The starting design is a 66-residue minibinder whose three helices lie against a thioredoxin family protein from Deinococcus. Binding is only predicted here: every structure and outcome comes from computation, with nothing measured.

Target sequence: MRDQVRHLTDHDFDTAVQSGKWVVHFTSNNCPPCKAVKAIMAQLSGELPELSFGELNANDNLKTVMVQQVGGYPTVILYANGRPVDLLYGSKSASIYREKAQALAARG

Starting design: MKERERMRLFKKAYREGGKANLSEAIKNFRIQLKAAEKYADDPDLKKARKAQEEQLKELEKEEAAQ

The predicted pose of the binder on its target:
């Protein structure tokens, strides 16, 4: 089975998120709570196929992390046509991520 | 625009965890700004560094107020 979470980099982040509805998980190498968030994103990507899901590793993608002003991990940012519309810092429950992702999906 | 909205969203999210979250974010922003020094010639990073320095100052003010 394939993971439906796209690995984003400094080279494709802006182009990818500028259109559509995106849930992006900003993660780092030494981040035990990021493992739980990664699993939740993979699960939600199957539940909400109308959304695009991305993951970006901060250790390898400093430019994007700085432009998006991410200051901690895990951080999940929700985008609508390139505009950040919500931000979740720290590991949250699956129900919280699902609620926020469903709200993004319902946006006009 | 996008920059103002990011700042608002980050402040809200980091405040919800209280002083410990603010301290961690401040520490991480300092580390990121230090790492970015070696890329001084990249115009996108130059702009992002300036924005992040401003955000760091705002978070430091909020931490001190708590």
């Amino acid at each position: 089975m394939r993971d439906q979470v796209r690995h984003l980099t400094d080279h494709d982040f802006d182009t990818a998120v500028q259109s559509g509805k995106w849930v992006v998980h900003f993660t780092s190498n030494n981040c035990p709570p990021c493992k739980a968030v990664k699993a939740i994103m993979a699960q939600l990507s199957g539940e909400l196929p109308e959304l695009s899901f991305g993951e970006l590793n901060a250790n390898d993608n400093l430019k994007t992390v700085m432009v998006q002003q991410v200051g901690g991990y895990p951080t999940v940012i929700l985008y609508a046509n390139g505009r950040p519309v919500d931000l979740l810092y720290g590991s949250k429950s699956a129900s919280i991520y699902r609620e926020k992702a469903q709200a993004l999906a319902a946006r006009g | 625009m996008k920059e103002r909205e990011r700042m608002r969203l980050f402040k809200k999210a980091y405040r919800e965890g209280g002083k410990a979250n603010l301290s961690e974010a401040i520490k991480n922003f300092r580390i990121q700004l230090k790492a970015a020094e070696k890329y001084a010639d990249d115009p996108d990073l130059k702009k992002a560094r300036k924005a992040q320095e401003e955000q760091l100052k705002e978070l430091e003010k909020e931490e001190a107020a708590q």

The binder's first helix lays L9 and F10 against the target strand around P84 to L87. The second brings F29 and Q32 to the target loop running from Q69 to Y73, and the third covers the target helix bearing K63 and M66. Each round mutates the best design so far, called the reference, which is initially this one.

Round 1 makes R49N/A51I in the third helix, and predicted affinity is about the same. N49 largely gives up arginine's contact with target M66, while I51 rests against target Q69 in place of a backbone hydrogen bond. Neither mutation is kept.

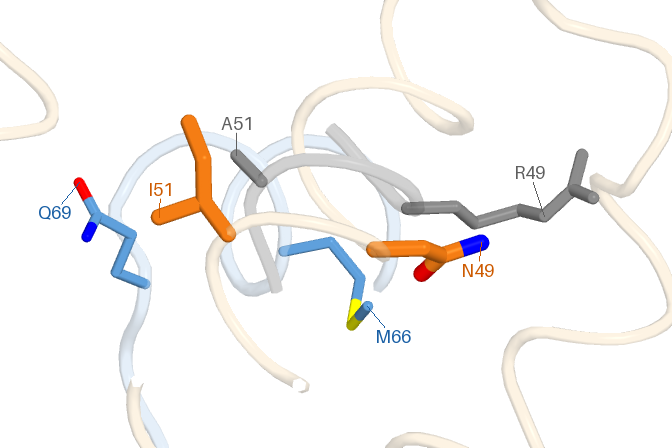
R49N/A51I beside target M66 and Q69, with old side chains in gray, new ones in orange and target residues in blue. Only one of the repeated predictions is pictured each time, with dashes for its possible hydrogen bonds; only those that persist from model to model count as bonds in the text.

Round 2, Y14F/A48V, also leaves predicted binding essentially unchanged. Without its hydroxyl, F14 cannot hydrogen bond to the backbone of target G71 and G72, but the ring still meets target G71 and Y89, so it may be the part that matters. V48 touches target M66 and V67 as alanine does. The reference stays.

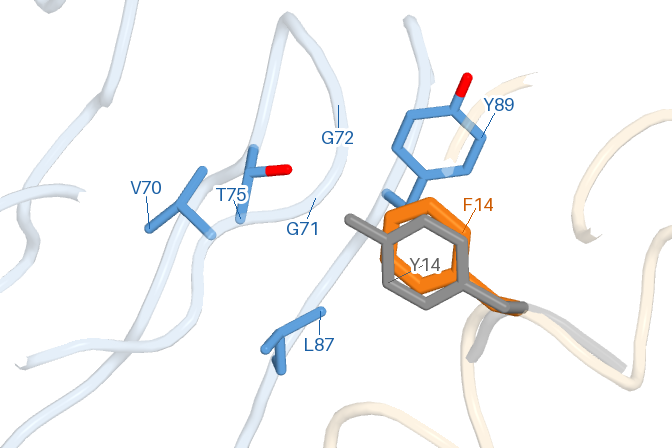
Y14F with target G71, G72, L87 and Y89.

In round 3, E24R/Q55L is predicted to improve binding. Position 24 only grazes target G71 and Y89 with either side chain, but L55, in the third helix, settles against target Q69, which glutamine hardly reaches. Leucine covering the hydrocarbon part of that side chain is a plausible reason, though the mutations are not tested separately. This becomes the reference.

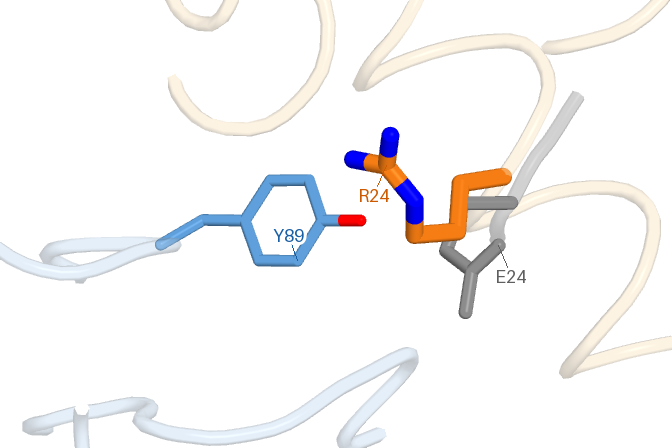
E24R near target Y89.

Round 4 tries N21T/F29L in the second helix and gives a poorer predicted binder. F29 spans target Q69, V70 and G71, whereas leucine reaches only G71, suggesting that this loop suits a broad ring. T21 stays against target Y89 but loses the backbone hydrogen bond to it. Both are dropped.

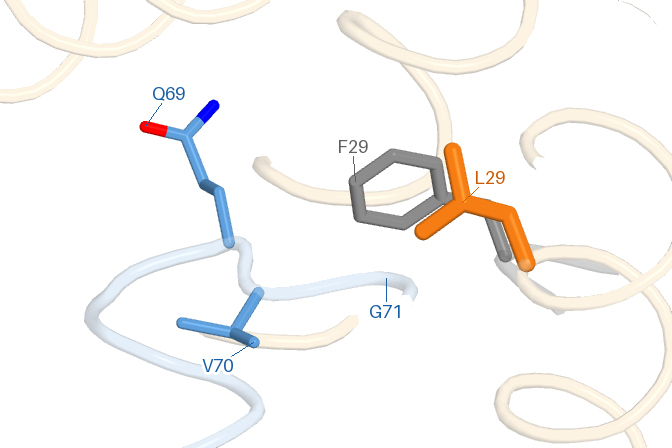
F29L against target Q69, V70 and G71.

With R6Y/A13H/Y14Q in round 5, predicted affinity is lower. Y6 trades arginine's hydrogen bonds to target V67, Q68 and Q69 for contact with target Q69 and L87. H13 leaves target L87 to hydrogen bond with target D86, and Q14 makes no lasting contact. The first helix seems to lose more anchoring than it gains, and the reference stands.

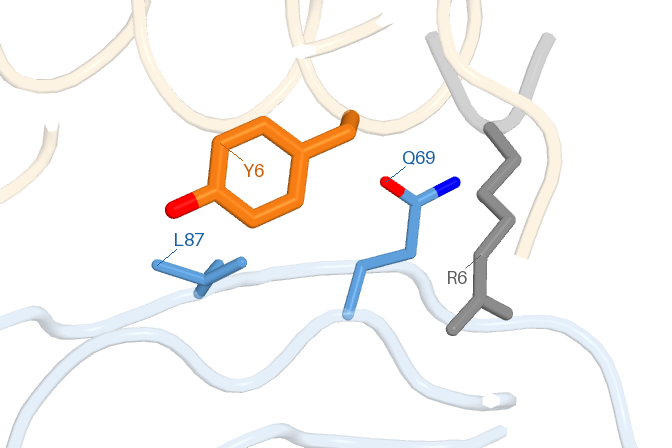
R6Y near target Q69 and L87, with the old binder superimposed on the new pose.

Round 6 brings Q52M/L55V, which is predicted to impair binding severely. The partners are unchanged, target M66 for position 52 and target Q69 for position 55, so the direct contacts do not explain such a large drop. Valine is shorter than leucine and less suited to a helix, which may contribute. The pair is discarded.

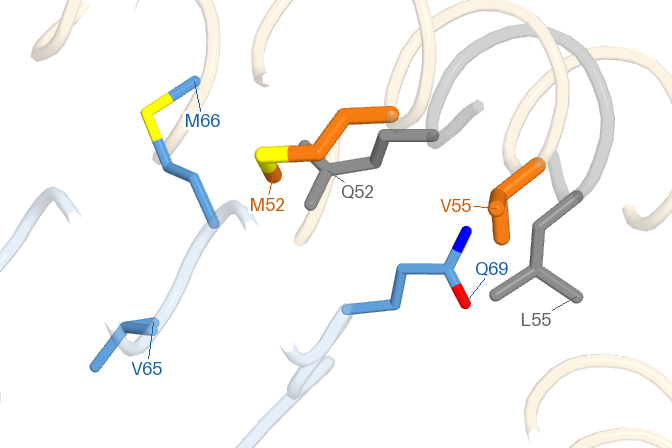
Q52M/L55V beside target V65, M66 and Q69.

In round 7, L9E/A13G makes a far poorer predicted binder. L9 lies across target P84, V85 and D86, but glutamate holds none of them, perhaps because it is poorly suited to a largely nonpolar patch beside an aspartate. G13 loses target L87 and may also loosen the first helix. Neither is carried forward.

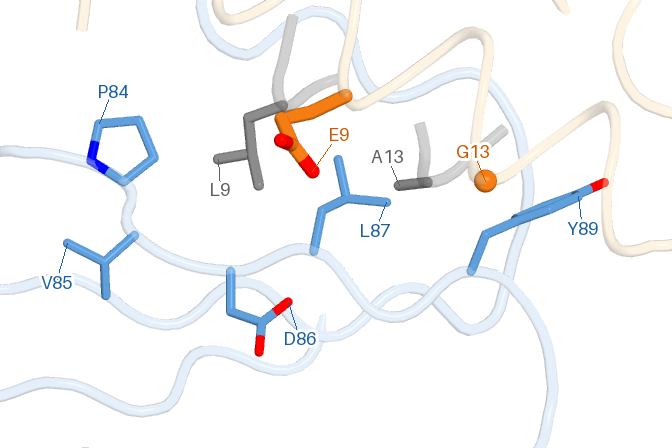
L9E/A13G facing target P84 to L87 and Y89.

K2P/A13E, in round 8, is predicted to diminish binding. Locally it looks attractive: P2 removes a positive charge near target R83, and E13 touches target L87 to Y89 and forms a salt bridge with target K92. However, binder Y14 and N21 lose hydrogen bonds to target Q69 and Y89, respectively. The new contacts may not repay that loss or the cost of partly burying a charge. The reference is unchanged.

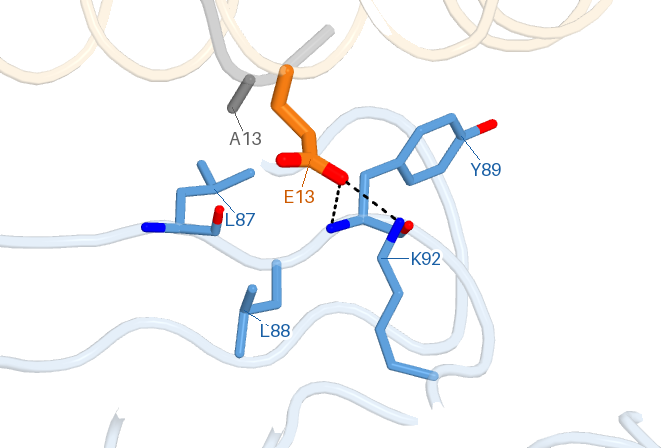
A13E with target L87, L88, Y89 and K92.

Round 9 combines R6K/F29Q/R49K, and predicted affinity is lower. K6 keeps the hydrogen bond to the backbone of target V67 but not those to target Q68 and Q69, while K49 still meets target M66. Q29, like leucine earlier, touches only target G71, again pointing to the value of the ring. All three are set aside.

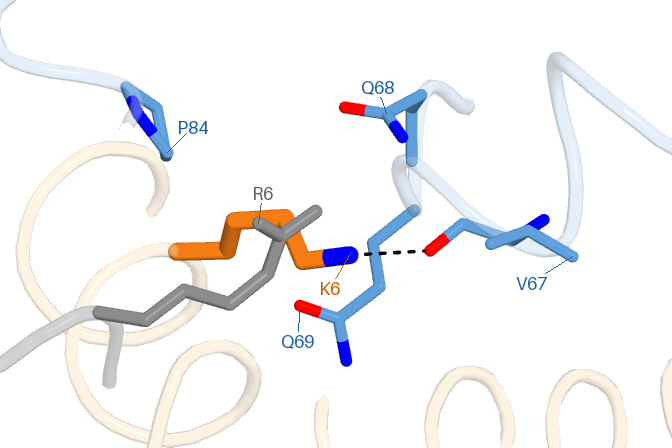
R6K beside target V67, Q68, Q69 and P84.

Round 10, A36L/Q52T, gives a better predicted binder. L36, in the second helix, offers target M66 a larger nonpolar side chain, while T52 mostly withdraws from that methionine. Binder Q32 now reaches it too, and binder D42 gains a salt bridge with target K63. The benefit may come from this rearrangement as a whole. Both mutations join the reference.

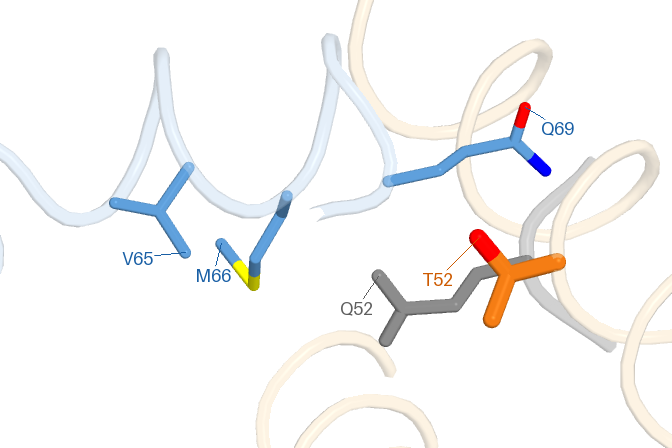
Q52T near target V65, M66 and Q69.

In round 11, L9F/N28Q is predicted to boost binding. F9 keeps leucine's contacts with target P84, V85 and D86 and extends to L87, so the ring probably covers this strand more fully. Q28 leans on target G71 instead of hydrogen bonding to its backbone. The pair shares the credit and is carried forward.

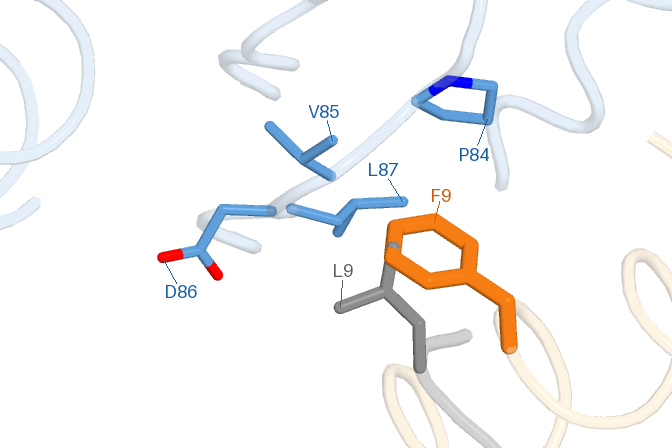
L9F over target P84, V85, D86 and L87.

For E5V/L55M in round 12, predicted affinity is much lower. V5 removes the first helix's salt bridge to target R83, and M55 only brushes target Q69. Either loss could matter, although both replacements of L55 have now appeared in designs that fall sharply. The reference stays.

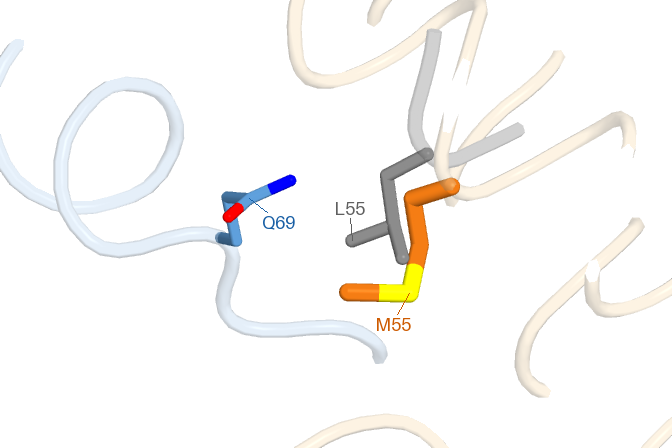
L55M beside target Q69.

Round 13 tests E5F/Q32A, which is predicted to impair binding. F5 likewise gives up the salt bridge to target R83, and alanine cannot supply Q32's hydrogen bond to the backbone of target V70. Two polar links disappear with almost nothing in return, a likely cause of the decline. Neither mutation is kept.

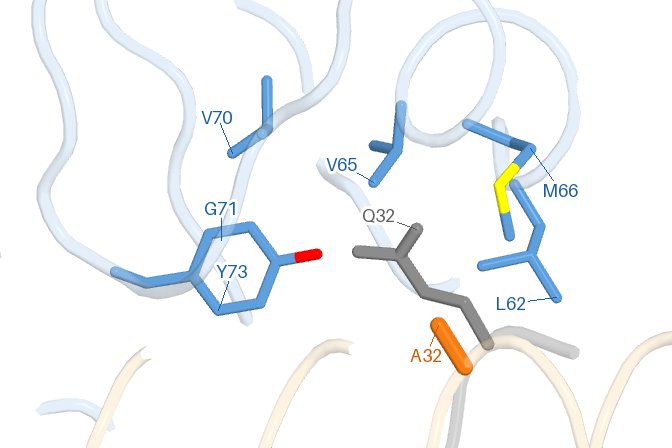
Q32A facing target M66, V70 and their neighbors.

With E16K/N21D/L36S in round 14, predicted affinity is higher. Position 16 has no stable contact before or after, D21 stays against target Y89, and S36 keeps target M66 while releasing target L62. Binder D44 and L45 gain contact with target K63 and M66, respectively. The contacts offer no clear explanation, but bulk at position 36 appears unnecessary. This is the new reference.

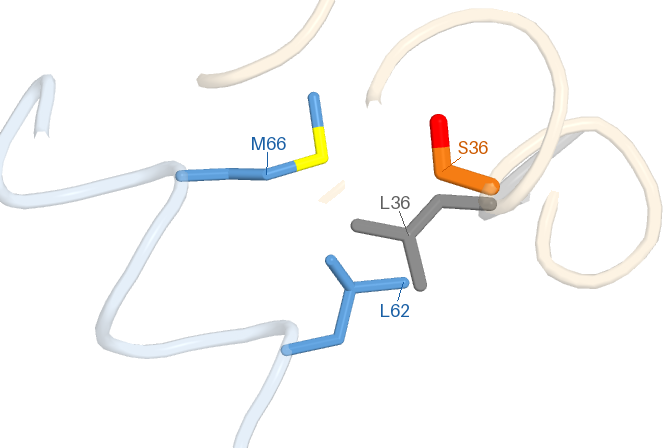
L36S near target L62 and M66.

Round 15 makes F9I/Q32F/Y39I and yields a poorer predicted binder. I9 loses target P84 and L87, and I39, in a loop, has no lasting contact where tyrosine grazes target L62. F32 gains nonpolar contact with target L62 and V65 but forfeits the hydrogen bond to target V70, apparently too little to offset the combined losses. The reference holds.

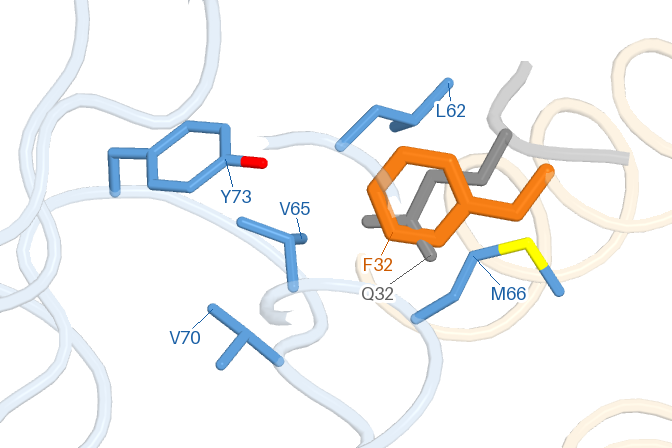
Q32F among target L62, V65, M66, V70 and Y73.

In round 16, A13M/Q32N/A51I leaves predicted binding about level. M13 keeps target L87, and I51 remains at the fringe of target Q69. Unlike alanine or phenylalanine, N32 preserves the hydrogen bond to the backbone of target V70, which suggests that the amide matters more than side-chain length. These mutations are not adopted.

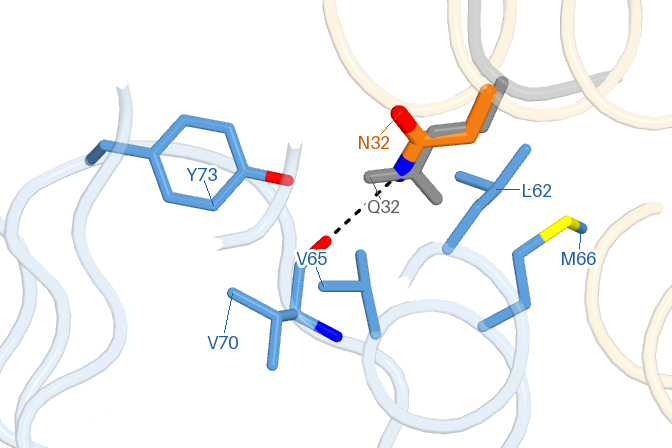
Q32N with target M66, V70 and their neighbors.

The best design overall is the one from round 14. It differs from the start by L9F/E16K/N21D/E24R/N28Q/A36S/Q52T/Q55L and is a far better predicted binder, with a confidently modelled interface.

Final design: MKERERMRFFKKAYRKGGKADLSRAIKQFRIQLKASEKYADDPDLKKARKATEELLKELEKEEAAQ

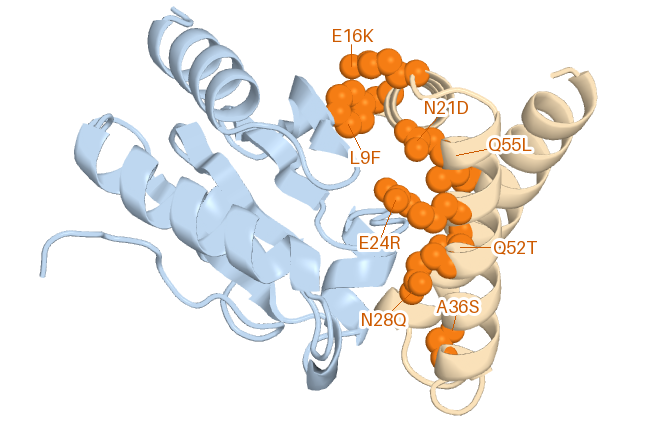
The final complex, with the target in pale blue, the binder in pale orange and side chains that differ from the start as orange spheres.

So what does this target want? Since the mutations come in groups, each preference is an inference. Along the target strand from P84 to Y89, the predictions favor phenylalanine at binder position 9, a nonpolar alanine or methionine at 13 and an aromatic ring at 14, with F10 bridging to target Q69. At the target's Q69 to G71 loop, they favor F29, L55 and an amide at 32 that can hydrogen bond to the backbone of target V70.

Around target K63 and M66, the best design uses D44 for a salt bridge and L45 and A48 for nonpolar contact, with small side chains sufficing at 36 and 52. The predictions also favor keeping E5 near target R83 and R6 near the target's V67 backbone. They argue against glutamate at 9 or 13, glycine or histidine at 13, replacing F29 or L55, and trading the hydrogen bond at 32 for nonpolar bulk.